The starting design was a helical minibinder of 71 residues, and it had no reliably predicted place to sit on its target, Peptidase S1 from Paracoccaceae.

Target sequence: MKTLVAAAALTLCAGAAHACPDFSYSGYGISASGSQLYSASTYQVIAGGSSDLAACGFSGYGFVAVAPDFELYYSQDGAYDLTFRLNTACDSILLINDPNGNWWWDDDSNGNLDASINVGRGVDGTYDIWVGTVGAGTCDASITFETF

Starting binder: VELSREEKLKLVEDLYDRFMEAKREGNSKLKRKIWEEIMEALDNMTEEELEDLPPKMKKNAYMNYRALKAQ

Predicted starting complex, target first:
């Protein structure tokens, strides 16, 4: 017979469950080449989510969704630098996982507490992109993909 | 038959490399399928074996495995 005490004791593994950014999920898919993004592309998004980056061992901070907000399928068809920048009315962060699995994070390089990331020449492949907030909560944002 | 420690680590590294290739190629269905195989393979490893995972997996697949298990 299973005792009620034993079942309760098994739930002592009640360490807080937390979800972390998971690039195995897909976000809103965008296919573009370096030459196409020379004419910048801007998308609307709600910044924020339930995943606390500090609890996931990131050196950066902020709150993002578990799944990426966007997934850019990038073709490097020239000597372009690939950039991502936010425009928000709130305190925002940008998190990117590049095609090689490297993480990029920024909180205010685009001024006005808006994030910007330049990945340089950028490798071909899939960039997973999260648009987050510094504090808990959400805000309306836009993200611009642009090559130079 | 049970895989040795080294065979488990090689299996997981091979799966991870295939996952990253699918990610780079934008093959979303294959990417998700291999990810599920990685999570299952990690479930079959001991704590000691998990400590020996390749560094390239630490801040992605292993991070997400630990978060999924939340212990």
């Amino acid at each position: 017979m299973k005792t009620l005490v034993a079942a309760a004791a098994l739930t002592l593994c009640a360490g807080a469950a937390h979800a972390c950014p998971d690039f195995s999920y897909s976000g809103y898919g965008i296919s573009a080449s370096g030459s196409q993004l020379y004419s910048a592309s801007t998308y609307q998004v709600i910044a924020g989510g339930s995943s606390d980056l500090a609890a996931c061992g990131f050196s950066g901070y902020g709150f993002v969704a578990v799944a990426p907000d966007f997934e850019l399928y990038y073709s490097q068809d020239g000597a372009y630098d690939l950039t991502f920048r936010l425009n928000t009315a709130c305190d925002s962060i940008l998190l990117i996982n590049d095609p090689n699995g490297n993480w990029w994070w920024d909180d205010d390089s685009n001024g006005n507490l808006d994030a910007s990331i330049n990945v340089g020449r950028g490798v071909d492949g899939t960039y997973d992109i999260w648009v987050g907030t510094v504090g808990a909560g959400t805000c309306d944002a836009s993200i611009t993909f642009e090559t130079f | 038959v049970e895989l040795s420690r080294e065979e488990k680590l090689k299996l997981v590294e091979d799966l991870y490399d295939r996952f990253m290739e699918a990610k780079r190629e934008g093959n979303s269905k294959l990417k998700r399928k291999i990810w599920e195989e990685i999570m299952e393979a990690l479930d079959n490893m001991t704590e000691e074996e998990l400590e020996d995972l390749p560094p390239k997996m630490k801040k992605n697949a292993y991070m997400n495995y630990r978060a999924l298990k939340a212990q």

Every structure and outcome here is a computer prediction of binding, and none was measured. Each variant was built on the best design so far, called the reference, and ranked against it. All substitutions are in the binder.

M63L, in helix 4, ranked lower than the starting design. It traded a flexible hydrophobic side chain for a branched one of similar size. The binder's placement was uncertain with either residue, so contacts could not explain the drop.

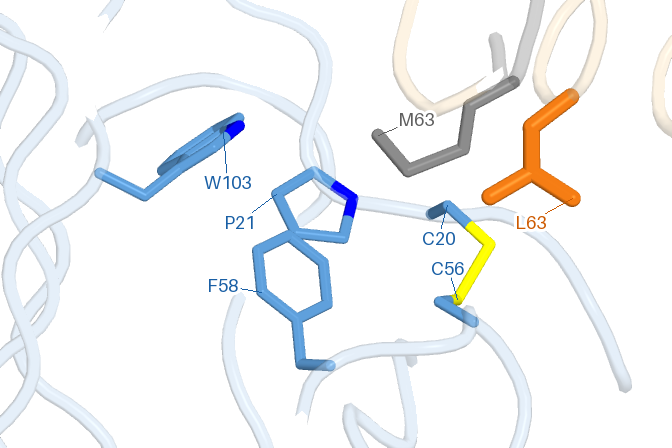
M63L near target C56, F58 and W103, with the old side chain in gray, the new one in orange and target residues in blue. In every panel, a dashed line is a polar contact in that particular model; the text follows the consensus of the predictions, so the two can differ.

R24V also ranked lower. A long, positively charged side chain in helix 1 gave way to a short, nonpolar one that is less at home in a helix, and the binder still had no settled position.

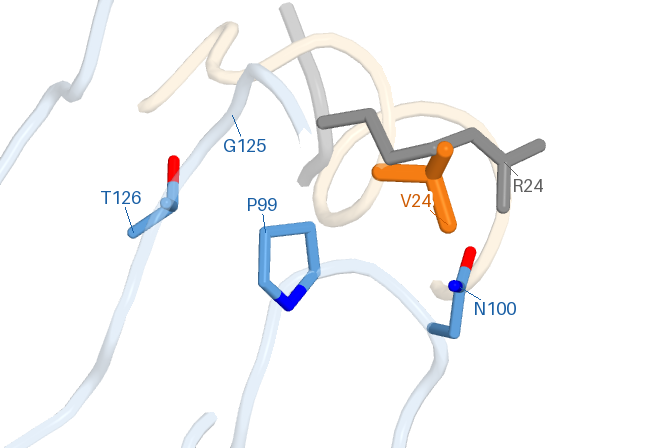
R24V with target P99, N100, G125 and T126.

With K31P, in helix 2, the ranking fell again. Proline removes lysine's charge and cannot donate a backbone hydrogen bond. Either loss could have mattered, but there was no dependable complex in which to check.

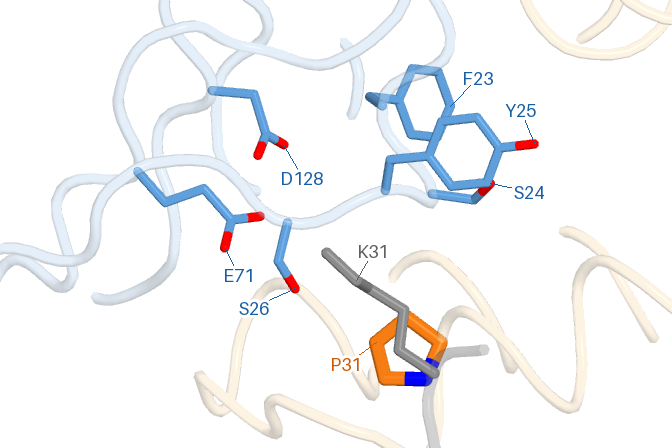
K31P with target F23, S24, Y25, S26, E71 and D128.

A67L ranked below the reference too. The extra hydrophobic bulk on helix 4 did not give the binder a definite place to dock.

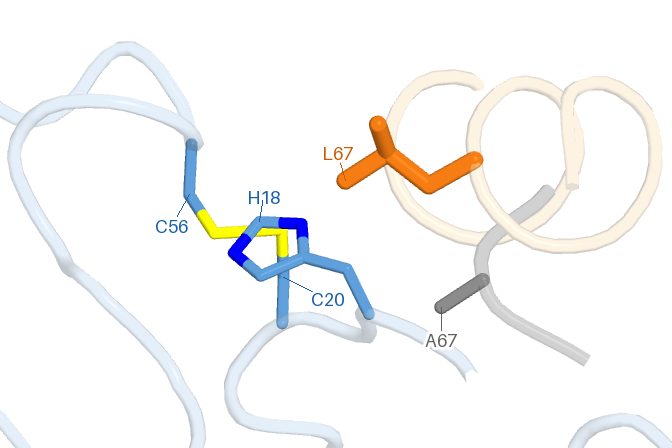
A67L with target H18, C20 and C56.

K23P came out lower, with the placement still unresolved. A proline within helix 1 may have strained the helix, besides taking away a charge. The starting design remained the reference.

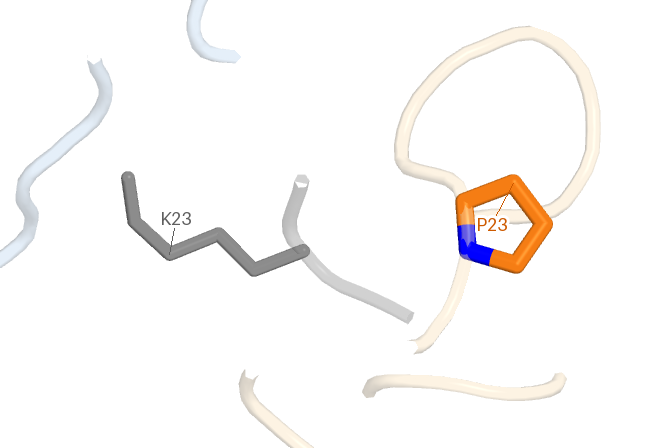
K23P, with the old binder laid onto the new pose and no target residue close enough to draw.

N64L ranked far higher. The binder now took up a well-defined position, with the new leucine in helix 4 resting against target D22. Leucine favors helices more than asparagine does and is easier to bury, so it may have both steadied the helix and supplied a surface for docking. This variant became the reference.

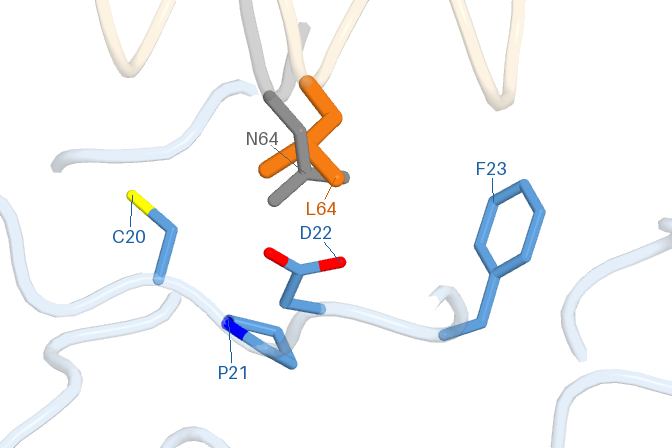
N64L with target C20, P21, D22 and F23.

R32Q/L68F/Q71F ranked far lower. In helix 2, binder R32 had lain against target S24 and Y25, which glutamine only grazed. Position 68 shifted from target H18 to A16, and the phenylalanine at the binder's tip kept neither Q71's packing against target H18 nor its hydrogen bond to that residue's backbone.

Elsewhere, binder W35 gained contact with target F23, but binder K23, L64 and A67 lost their links to target N97, D22 and C56, respectively. The interface seems to have been broadly disturbed, though no single substitution can be blamed. All three were discarded.

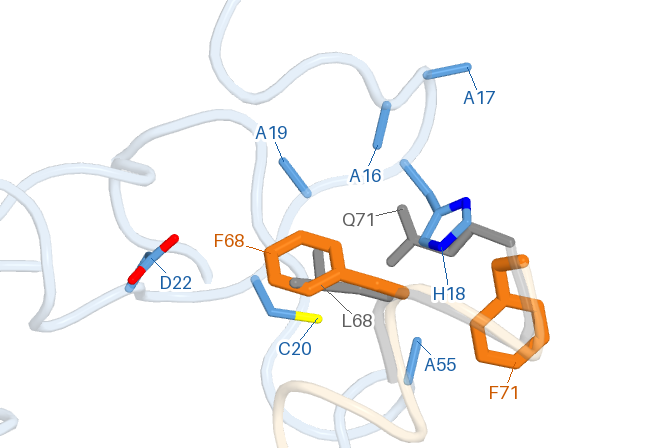
Q71F and L68F with target residues including A16, H18, A19 and D22.

S28P ranked higher and was kept. The serine in helix 2 had hydrogen bonded to target S26, whereas proline only brushed it, and binder K31 gained a salt bridge with target D128. Proline is often comfortable at the beginning of a helix, and its rigidity here may have helped position the nearby lysine.

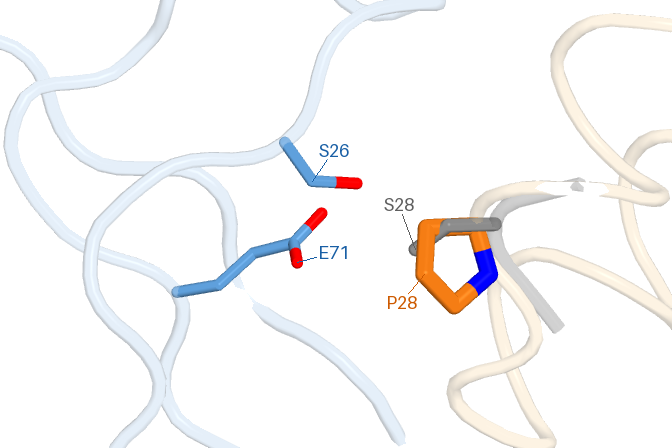
S28P with target S26 and E71.

M63V ranked far below this new reference. The methionine had reached target G57, F58 and W103, and with valine the binder's placement became uncertain again. In this version of the design, the shorter side chain may have been unable to fill that largely aromatic patch. Methionine stayed.

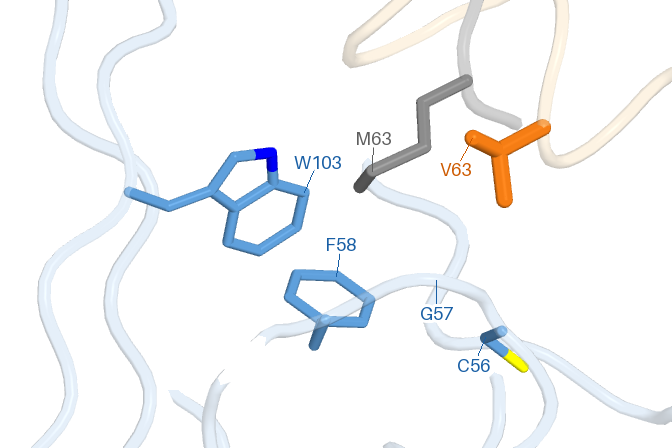
M63V with target C56, G57, F58 and W103.

W35G raised the ranking, even though it removed a large ring from helix 2. Tryptophan had pressed against target F23 and S24, while glycine made only glancing contact with the serine. Binder K23 gained packing and a backbone-to-backbone hydrogen bond with target T126, and binder P28 met target Y73.

In exchange, binder R32 stopped packing against target S24, binder K59 lost a backbone hydrogen bond to target W103, and binder M63 left target G57. Removing the ring plausibly let the binder settle into a better overall fit. The glycine was carried forward.

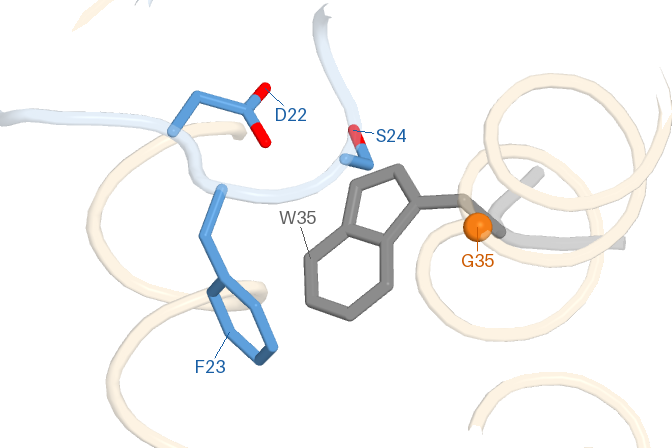
W35G with target D22, F23 and S24.

G35Q, at the same position, ranked far lower. Where glycine had skimmed target S24, glutamine left the binder without a dependable docking position. Both side chains tried here fared worse than glycine, which suggests that space was useful. Size alone was not the explanation, since the larger tryptophan had allowed a defined complex, perhaps by repaying some of its cost through packing.

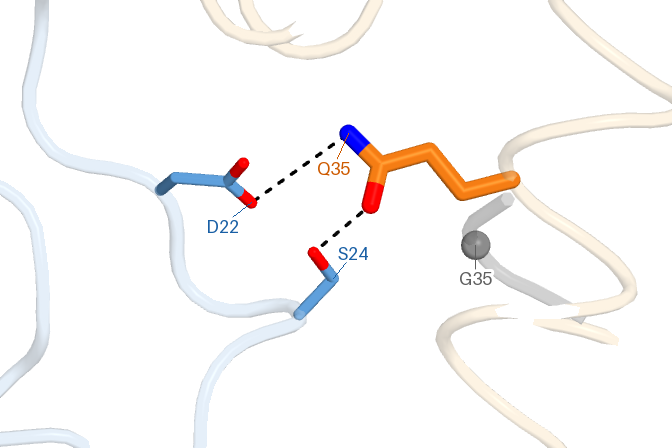
G35Q with target D22 and S24.

P55E left the ranking about the same and was not adopted. Neither residue at this loop position made lasting contact with the target. Binder M63 picked up target W103, while binder R32 lost its salt bridge to target D22 and its hydrogen bond to target Y25, with little net effect.

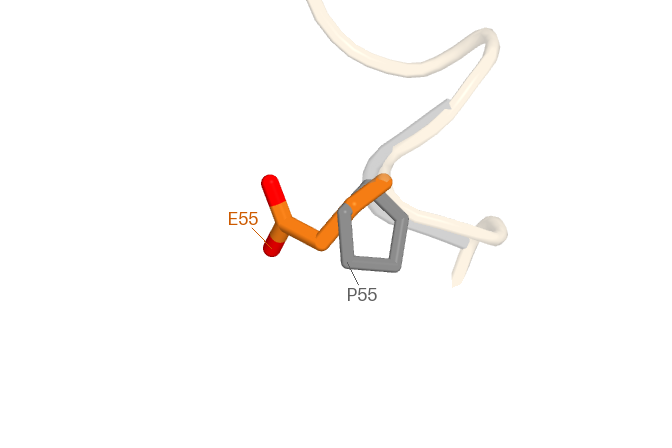
P55E, with no target residue close enough to draw.

R32M also ranked roughly level with the reference. Arginine had formed a salt bridge with target D22, hydrogen bonded to target S24 and Y25, and leaned on the tyrosine. Methionine gave these up and lay against target S26, while binder M63 again gained target W103. The arginine's polar network was apparently replaceable, perhaps because exposed polar contacts must compete with water. With no gain from the swap, R32 stayed.

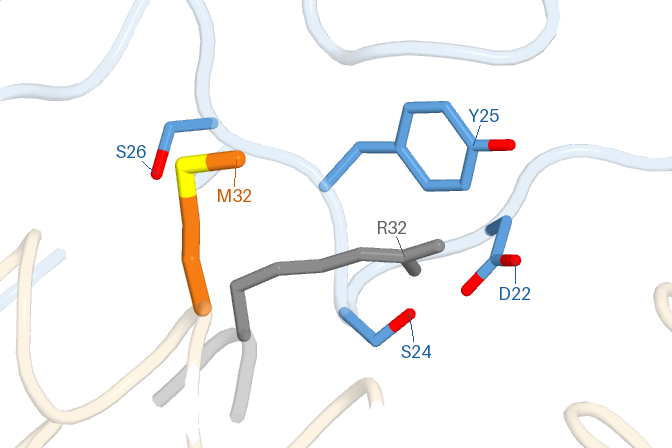
R32M with target D22, S24, Y25 and S26.

E21Q/E36L/M63V ranked higher and became the reference. Positions 21 and 36, in helices 1 and 2, had no persistent target contact before or after. Binder M63 had been touching only target F58, but valine nestled against target F23, F58 and W103. Binder R32 also regained its packing against target S24.

The valine that had ranked so poorly alone was thus accommodated here. The intervening W35G may have repositioned helix 4, and removing two glutamates may have eased repulsion from an acidic target. These possibilities were not separated, so the credit belongs to the three substitutions together.

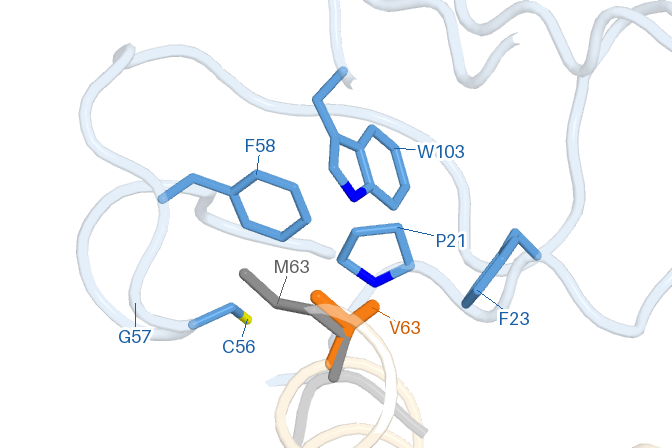
M63V with target residues including F23, F58 and W103.

K59Q made little difference to the ranking and was left out. Lysine in helix 4 had lain against target W103, which glutamine only just reached. That side-chain contact seems to have contributed little.

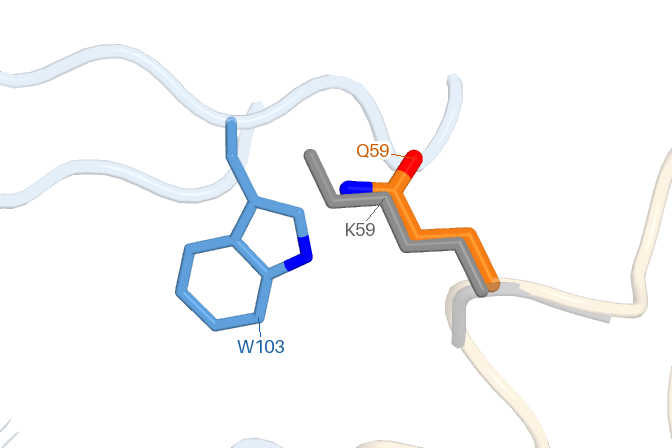
K59Q with target W103.

F19W ranked far lower. In helix 1, either ring sat against target F23 and S24, but the surroundings changed. Binder K23 lost target F23, binder K31 lost its packing against target S24 while gaining target T126, and binder R32 lost its salt bridge to target D22. The larger ring probably crowded its neighbors out of position, and phenylalanine was retained.

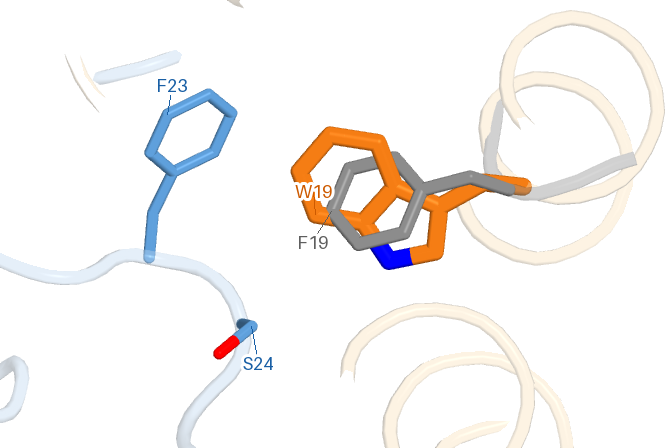
F19W with target F23 and S24.

The best design overall carried E21Q/S28P/W35G/E36L/M63V/N64L. It ranked far higher than the start and had a confidently predicted interface.

Final binder: VELSREEKLKLVEDLYDRFMQAKREGNPKLKRKIGLEIMEALDNMTEEELEDLPPKMKKNAYVLYRALKAQ

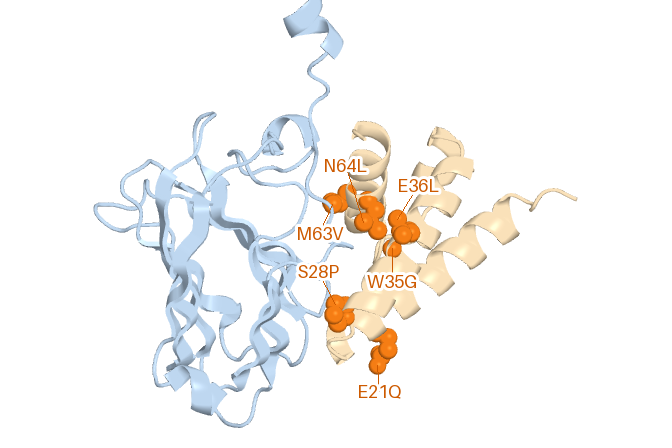
The final complex, with the target in pale blue, the binder in pale orange and side chains that differ from the start as orange spheres.

For this target, the predictions favor a hydrophobic cluster around its F23, supplied by binder F19, V63 and L64, with the valine also reaching target F58 and W103. Leucine at 64 had the clearest individual support, while valine at 63 was favored only alongside other changes.

Beside that cluster, the modelled interface suits long, positive side chains facing the target's acids. Binder K23 paired with target D128 and hydrogen bonded to target N97, D98 and T126, while binder K31 paired with target E71 and D128. Binder N60 added hydrogen bonds to target G101 and W103, though it was never varied. Positions 32, 55 and 59 tolerated the alternatives tried.

The predictions also favor proline at binder position 28, against target Y73, and glycine at 35. They argue against prolines in place of the lysines at 23 and 31, a larger ring at 19, and glutamine or tryptophan at 35, where the preferred choice was to leave the target room.